Target: mannose-1-phosphate guanylyltransferase from an unclassified Sarcina (possibly one domain of it): MNNKRDRQKQLKYIELKTGWNDNGPAWIGFVRESHSGRMVYFNNHAFIRHSGEYSNYIDVESQEEYWISGVKKNGEDRHWAGGGIITIDKKAVNLYLSITGMKELPKSRYRIESIKDVFPVERINGVLNGKNIASKKENI

Starting antibody Fv, with heavy chain (HC) and light chain (LC) each numbered sequentially: VH: EVQLQQSGAELVKPGASVKLSCTSSGFTSNGYSFQWVKQRPEEGLEWIGRINTEHRLTKYDPKFQGKATITVDTSSNTAYLQLNSLTSEDTALYYCTRILLVGGVIFEYWGQGTLVTVSA VL: DIQMTQSPASLSASVGETVTITCRASGNVNGFLSWFQQKQGKSPQLLVYSTSNRVDGVPSRFSGSGSGTQYSLKINSLQPEDFGTYYCQHGLRAPTTFGGGTKLEIK

Predicted structure:
């Protein structure tokens, strides 16, 4: 139960914000968060919390804007005005089906891929502070 | 060892278009951005825009929307800046830059600049 | 969009003096602030990234500091080779704008 609850807290919807529409690349997968809540790590990317009109995170390396949130129980994570396929991590499929109550993922809306668990905490701490000054508050 | 080599100077007439190139050599990785910066004579630096090579997404400063088009050819590691409807305001030195993450350290690399002169 | 206000616009100082250049952002840039030096006729060169991290080979007399919306570059014991123009740039999100520049002249 604790492990399932921890995995459910880690399951996120991640969308690259490409402009006015909500049709950018999007993912459902497991993230790691820093203890402070400022950082999210996913798929060899690191995101810092930010307050934007259409985004709530910035990728610290690419400077692209992202929307990152918990998954919705109704399966409508992407805004209704947008469209496009959501790539879901193979490891997350069963949990996502359980959360949403779906028996299967519609192929018109989802693509299943294996996403490696790469959370670049040390690499990014080195970038932000150099090798000598890692942020001690940015731990998983 | 990363080098950004830009195309040669351009002398063009008002109303024309020009396409500048920037080729990256040395150590490279996927998931980076080419950026373009303008500097008019005796003036400061203006960020034009960038292209993300992983997703080919572009972002522009609003002042350059419609003026500039940034593209990339990933097979040759070459970024392009096209400037349309040239005026004397476009006479400037144009730099390309790259941000790379190498060994946990961000490196920003600059090309040598390409002078564009718009002359009646 | 975030605007960078850099001051002073120009500065004249003697060798051996200590100078400080400041940048104010119109919004929080979370420490994603870089400093560049541009010598006449040359491309800009990165001195400091992420507020305070010196690029390898940059003398320790250059130090960056700041947080939130306020950032500074301090040059201790100014040397003749330090003359030129200095720019800040934020790197939080596009457009990643530059400050207006500070022209440093050595007396």
């Amino acid at each position: 139960m604790n492990n399932k609850r921890d995995r459910q807290k880690q399951l996120k919807y991640i969308e690259l914000k490409t402009g006015w529409n909500d049709n950018g690349p999007a993912w459902i997968g497991f993230v790691r968060e820093s203890h402070s809540g400022r950082m999210v790590y996913f798929n060899n990317h690191a995101f810092i919390r930010h307050s934007g009109e259409y985004s709530n995170y910035i990728d610290v390396e690419s400077q692209e804007e992202y929307w990152i949130s918990g998954v919705k129980k109704n399966g409508e994570d992407r805004h209704w005005a947008g469209g496009g396929i959501i790539t879901i991590d193979k490891k997350a499929v069963n949990l996502y089906l359980s959360i949403t109550g779906m028996k299967e993922l519609p192929k018109s809306r989802y693509r299943i891929e294996s996403i490696k668990d790469v959370f670049p905490v040390e690499r990014i701490n080195g970038v932000l502070n150099g090798k000598n000054i890692a942020s001690k508050k940015e731990n998983i | 060892e990363v080098q950004l080599q830009q195309s040669g100077a351009e002398l063009v007439k008002p109303g024309a278009s020009v396409k500048l190139s920037c080729t990256s050599s040395g150590f490279t990785s996927n998931g980076y951005s080419f950026q373009w910066v303008k500097q008019r004579p005796e003036e400061g630096l203006e960020w034009i825009g960038r292209i993300n090579t992983e997703h080919r997404l572009t972002k522009y400063d609003p002042k350059f929307q419609g003026k500039a088009t940034i593209t990339v050819d990933t097979s040759s590691n070459t970024a392009y800046l096209q400037l349309n409807s040239l005026t004397s305001e476009d006479t400037a030195l144009y730099y390309c830059t790259r941000i790379l993450l190498v060994g946990g350290v961000i490196f920003e690399y600059w090309g040598q600049g390409t002078l564009v002169t718009v002359s009646a | 969009d975030i605007q960078m206000t850099q001051s002073p616009a120009s500065l004249s100082a003697s060798v051996g003096e200590t100078v400080t250049i400041t940048c104010r952002a119109s919004g929080n840039v979370n420490g994603f602030l870089s400093w560049f030096q541009q010598k006449q006729g040359k491309s800009p060169q990165l001195l400091v990234y992420s507020t305070s991290n010196r690029v390898d080979g940059v003398p320790s007399r250059f130090s960056g500091s700041g947080s939130g919306t306020q950032y500074s570059l301090k040059i201790n014991s100014l040397q003749p080779e330090d003359f030129g123009t200095y720019y800040c740039q934020h790197g939080l999100r596009a457009p990643t704008t530059f400050g207006g520049g500070t022209k440093l002249e050595i007396k």

All structures and binding effects here were computed, and none were measured.

## HC R50S

HC R50, in CDR-H2, formed a salt bridge with target E64, hydrogen-bonded to the backbone of target S62 and Q63, and packed against Q63. The R50S variant showed poorer predicted binding and was dropped. It gave no reliable pose, but serine probably lacked the reach and charge to replace arginine.

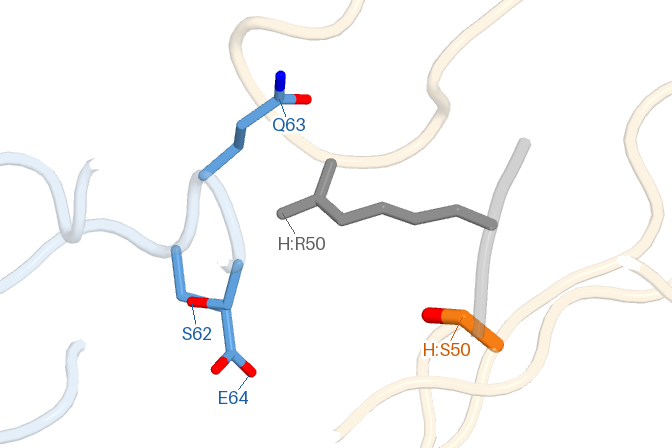
HC R50S near target S62, Q63 and E64, with the old side chain gray, the new one orange and target residues blue. Each close-up shows one of several predicted models, with close polar atoms joined by dashes; the description keeps to bonds found in a majority of the models.

## HC L57N, L101V and LC N30D, G91S

HC L57 lay against target L16 and T18, and HC L101 against E61 and R123. LC N30 grazed target I48 and R49, while the LC G91 backbone hydrogen-bonded to Q63. In simulations, this variant was predicted to bind more favorably and became the parent.

The pose shifted. HC N57 kept target T18 and hydrogen-bonded to E64, HC V101 touched E61 and V127, LC D30 bonded to the S51 backbone, and LC S91 only brushed Q63. HC E54 also gained a bond to target H45. The added hydrogen bonds may have helped, though no edit could be credited individually.

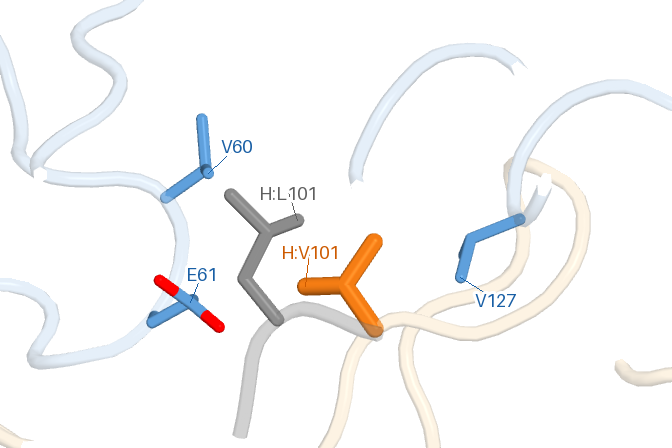
HC L101V with target V60, E61 and V127, the old binder overlaid on the new pose.

## HC Y32W, E54R, G103S and LC F32Y

HC Y32 packed against target E61, HC E54 hydrogen-bonded to H45, and HC G103 had no stable contact. LC F32 sat against target I48, H50 and I58. With these edits, the binder was predicted to bind far less readily, and the parent stayed. No dependable pose emerged, leaving the cause unclear. Candidates included the charge reversal at HC 54 and a new hydroxyl beside two target isoleucines.

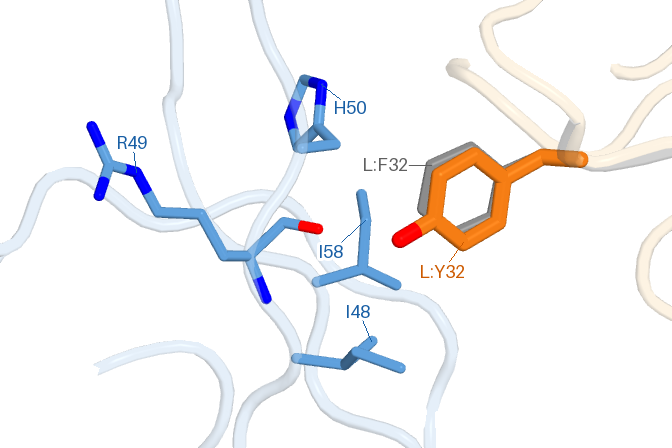
LC F32Y with target I48, R49, H50 and I58, the variant overlaid on the parent's pose.

## LC L92F

LC L92, in CDR-L3, rested on target H50. Under L92F, predicted binding was essentially unaffected, and leucine was retained. The phenylalanine packed against target H50, S51 and G52, and its backbone hydrogen-bonded to H50. These extra contacts brought no evident benefit.

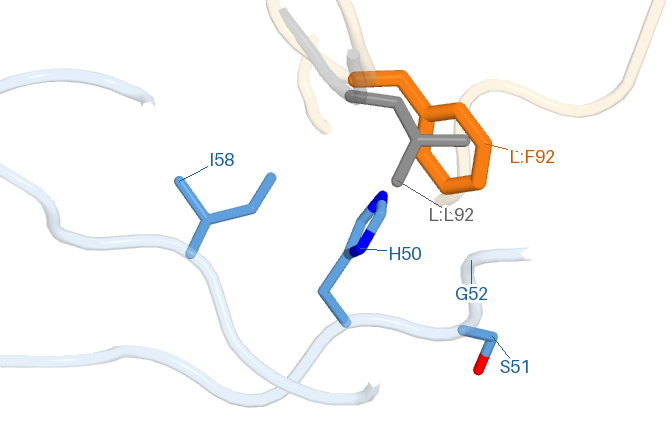
LC L92F with target H50, S51, G52 and I58.

## LC D30Y

LC D30, in CDR-L1, hydrogen-bonded to the backbone of target S51. Compared with the parent, D30Y was predicted to bind better and was carried forward. The tyrosine packed against target H50 in a shifted pose, where LC F32 regained V60, HC Y32 bonded to E61, and HC R50 to the S62 backbone. Some other HC contacts were lost. The gain may have reflected this reseating as much as the ring itself.

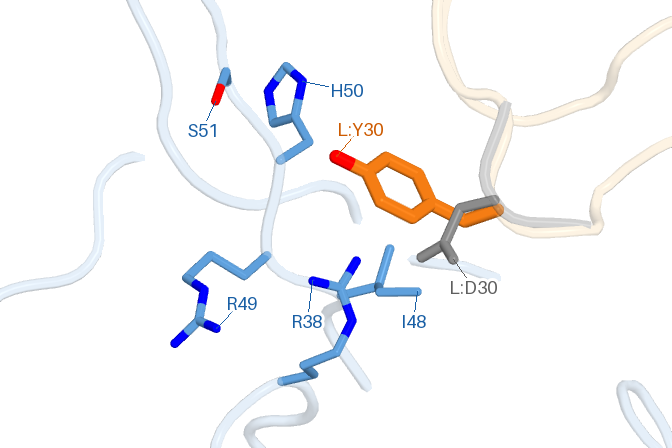
LC D30Y with target R38, I48, R49, H50 and S51, the old binder overlaid on the new pose.

## LC G31I

LC G31 had no lasting contact with the target. The G31I variant showed better predicted binding and became the parent. Isoleucine reached target L128, probably burying hydrophobic surface that glycine could not cover.

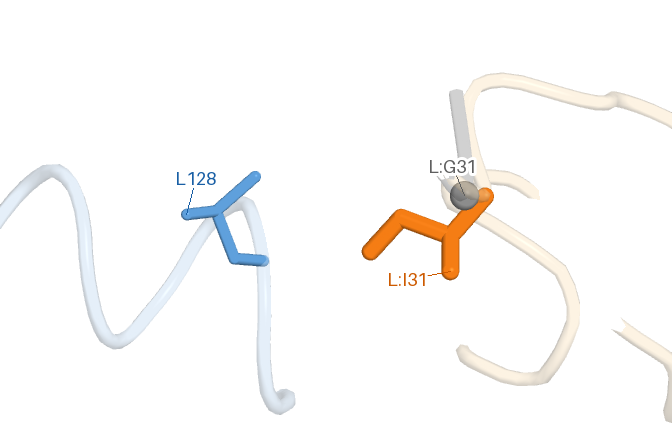
LC G31I with target L128.

## HC N57H

HC N57 touched target T18 and E64 and hydrogen-bonded to E64. In simulations, N57H was predicted to bind about as favorably as the parent and was not adopted. Histidine preserved those contacts and added a bond to the target T18 backbone. Either polar side chain appeared able to serve E64.

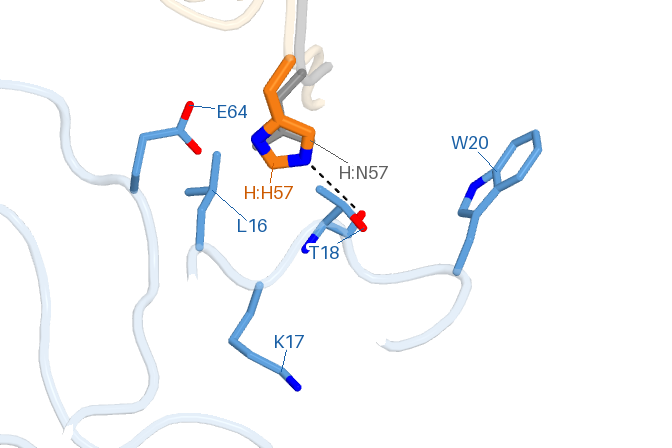
HC N57H with target L16, K17, T18, W20 and E64.

## HC Y32G and LC I31S, Y49I, A94L

HC Y32 packed against target E61, and LC I31 against L128. LC framework residue Y49 grazed target V127, and LC A94 grazed Q63. The edited binder was expected to bind less readily and was set aside.

HC G32 and LC S31 made no stable contacts. LC I49 reached target I133, while LC L94 packed against Q63 and formed a backbone-to-backbone bond with it. The pose moved, and target E64 lost its salt bridge to HC R50 and its bond to HC N57, though it gained one to HC H55. The losses plausibly outweighed the gains.

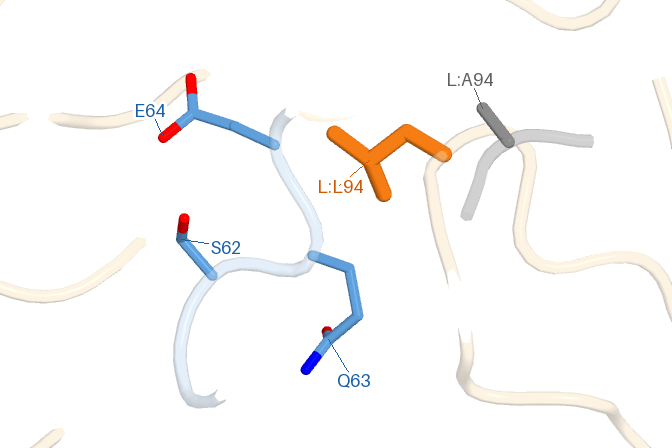
LC A94L with target S62, Q63 and E64.

## LC I31F, N53K

LC I31 contacted target L128, while LC N53, in CDR-L2, hydrogen-bonded to the backbone of V127 and G130. Under these edits, predicted binding was worse, so the parent stood. LC F31 lay against target K131, N132 and E138 instead of L128, and LC K53 merely brushed G126. Trading a hydrophobic partner for polar ones, losing the amide's hydrogen bonds, or both could have been responsible.

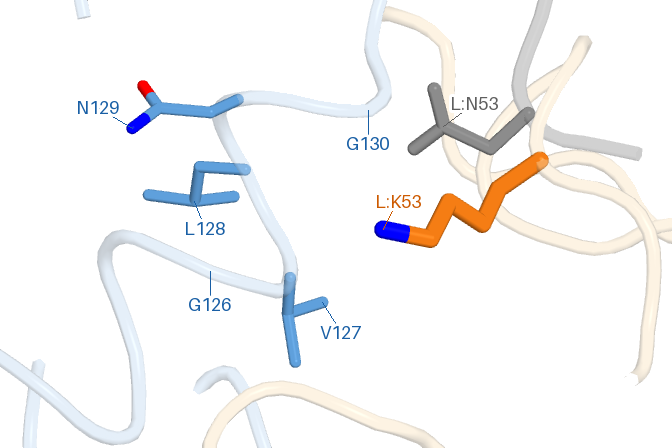
LC N53K with target G126, V127, L128, N129 and G130.

## LC Y30H, I31G

In this parent, LC Y30 only grazed target R38, and LC I31 packed against L128. The comparison predicted far worse binding for the variant, which was discarded. LC H30 touched target I48, but LC G31 left L128, and HC G104 lost its backbone bond to V127. This fitted the earlier benefit of isoleucine, although Y30H may have contributed.

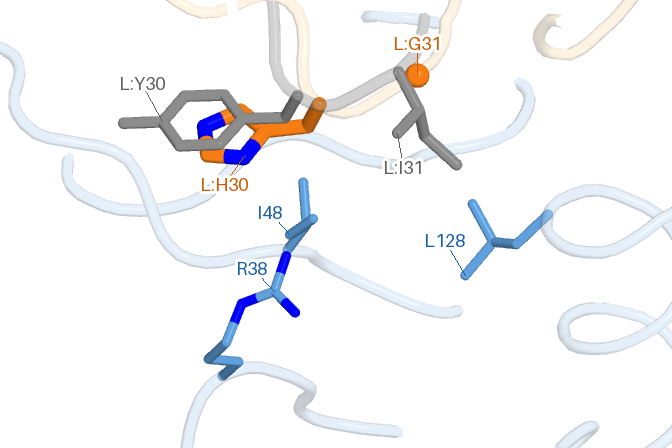
LC Y30H and I31G with target R38, I48 and L128.

## LC S91Q

LC S91 hydrogen-bonded to target Q63 through its backbone. The S91Q variant showed practically unchanged predicted binding, and serine stayed. Glutamine made the same backbone bond, which likely explained why the side chain mattered little.

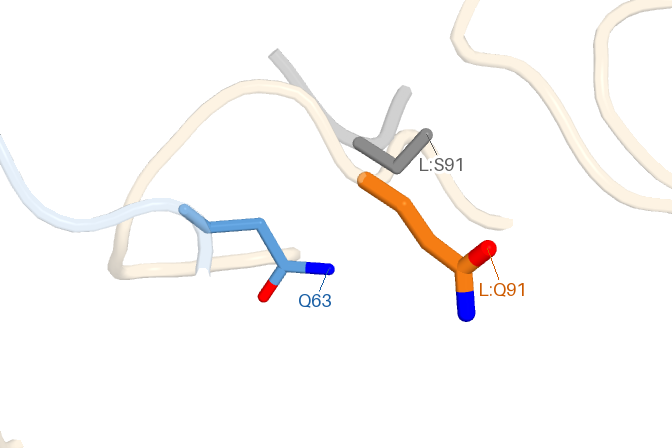
LC S91Q with target Q63.

## HC I99R and LC L92F

HC I99, in CDR-H3, had no stable target contact, and LC L92 now rested on target I58. In simulations, the variant was predicted to bind more favorably and became the parent. LC F92 spanned target H50 and I58, HC R99 still made no steady contact, and LC R93 lost its packing against E65. L92F alone had been neutral in an earlier parent, so the gain could have come from the ring's changed surroundings, an indirect effect of I99R, or both.

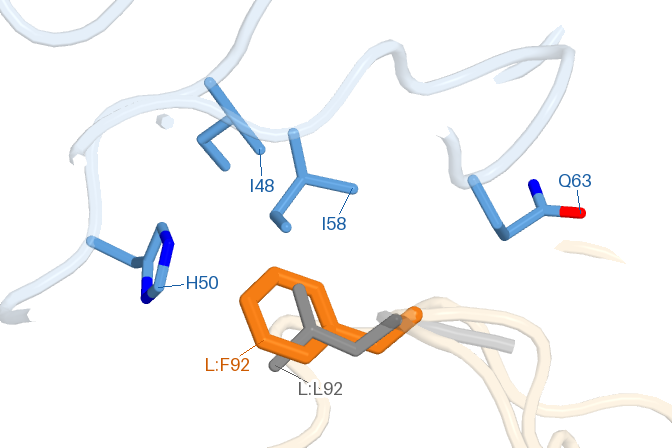
LC L92F with target I48, H50, I58 and Q63.

## HC G104T and LC I31S, N53G, T96E

HC G104 formed a backbone-to-backbone bond with target V127. LC I31 packed against target L128 and I140, LC N53 bonded to the V127 and L128 backbone, and LC T96 grazed Q63. This binder was predicted to bind far less readily and was dropped.

HC T104 touched target V127 without the bond, LC S31 and G53 lost contact, and LC E96 still only grazed Q63. The pose shifted, costing HC contacts with target H45, W27 and R123. Removing several holds on the V127–L128 stretch together was the likely cause.

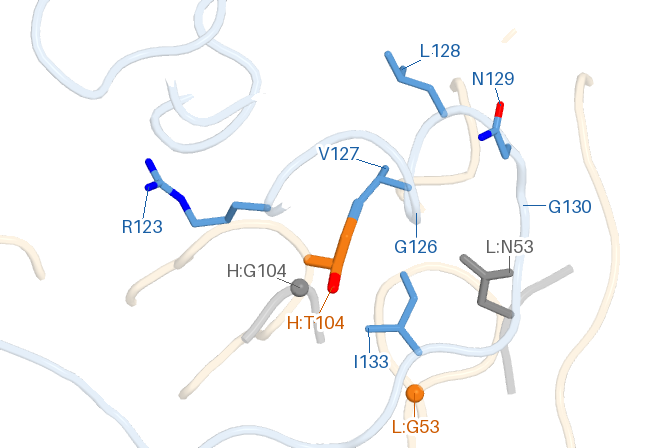
HC G104T and LC N53G with target R123, G126, V127, L128, N129, G130 and I133.

## HC N52G and LC F92L

HC N52 packed against and hydrogen-bonded to target E64, and LC F92 covered H50 and I58. Under these edits, modelled binding was worse, and the parent was kept. HC G52 made no stable contact, HC R50 lost its salt bridge, and LC L92 retained only target I58. A weaker hold on E64 was a plausible cause, but the two edits were not separated.

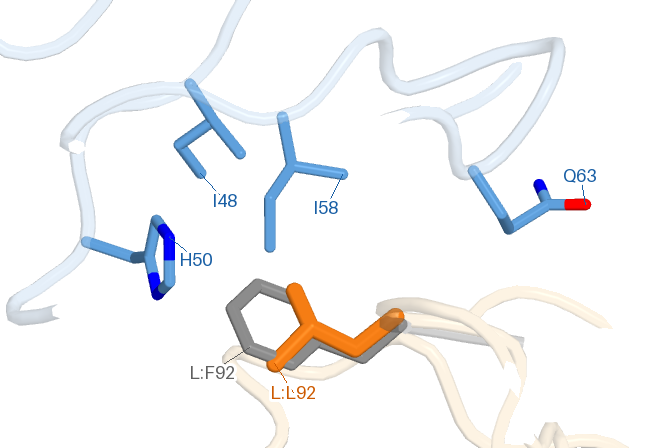
LC F92L with target I48, H50, I58 and Q63.

## The resulting design

The best design carried HC L57N, I99R and L101V with LC N30Y, G31I, G91S and L92F. It was predicted to bind far better than the start, with moderate confidence in the modelled interface.

Final sequence: VH: EVQLQQSGAELVKPGASVKLSCTSSGFTSNGYSFQWVKQRPEEGLEWIGRINTEHRNTKYDPKFQGKATITVDTSSNTAYLQLNSLTSEDTALYYCTRRLVVGGVIFEYWGQGTLVTVSA VL: DIQMTQSPASLSASVGETVTITCRASGNVYIFLSWFQQKQGKSPQLLVYSTSNRVDGVPSRFSGSGSGTQYSLKINSLQPEDFGTYYCQHSFRAPTTFGGGTKLEIK

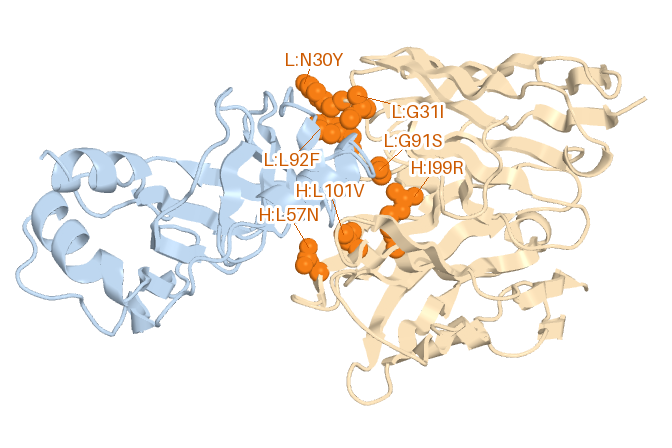
The final complex, with the target pale blue, the binder pale orange and side chains differing from the start as orange spheres.

## What the predictions favored

Around target E64, the predictions favored a positive charge and hydrogen-bond donors: HC R50, HC N52, and asparagine or histidine at HC 57. Around target V127 and L128, they favored hydrophobic packing, most clearly from LC I31, alongside bonds to the target backbone from LC N53 and HC G104.

Aromatic residues at LC 30, 32 and 92 covered the patch formed by target I48, H50, I58 and V60, although phenylalanine at LC 92 was never shown to help alone. LC 91 bonded through its backbone and accepted serine or glutamine equally.

The predictions argued against shortening HC R50 and, less directly because the edits came in groups, against replacing LC I31, LC N53 or HC N52. Extra contacts alone did not ensure better predicted binding, especially when those at target E64 or L128 were given up.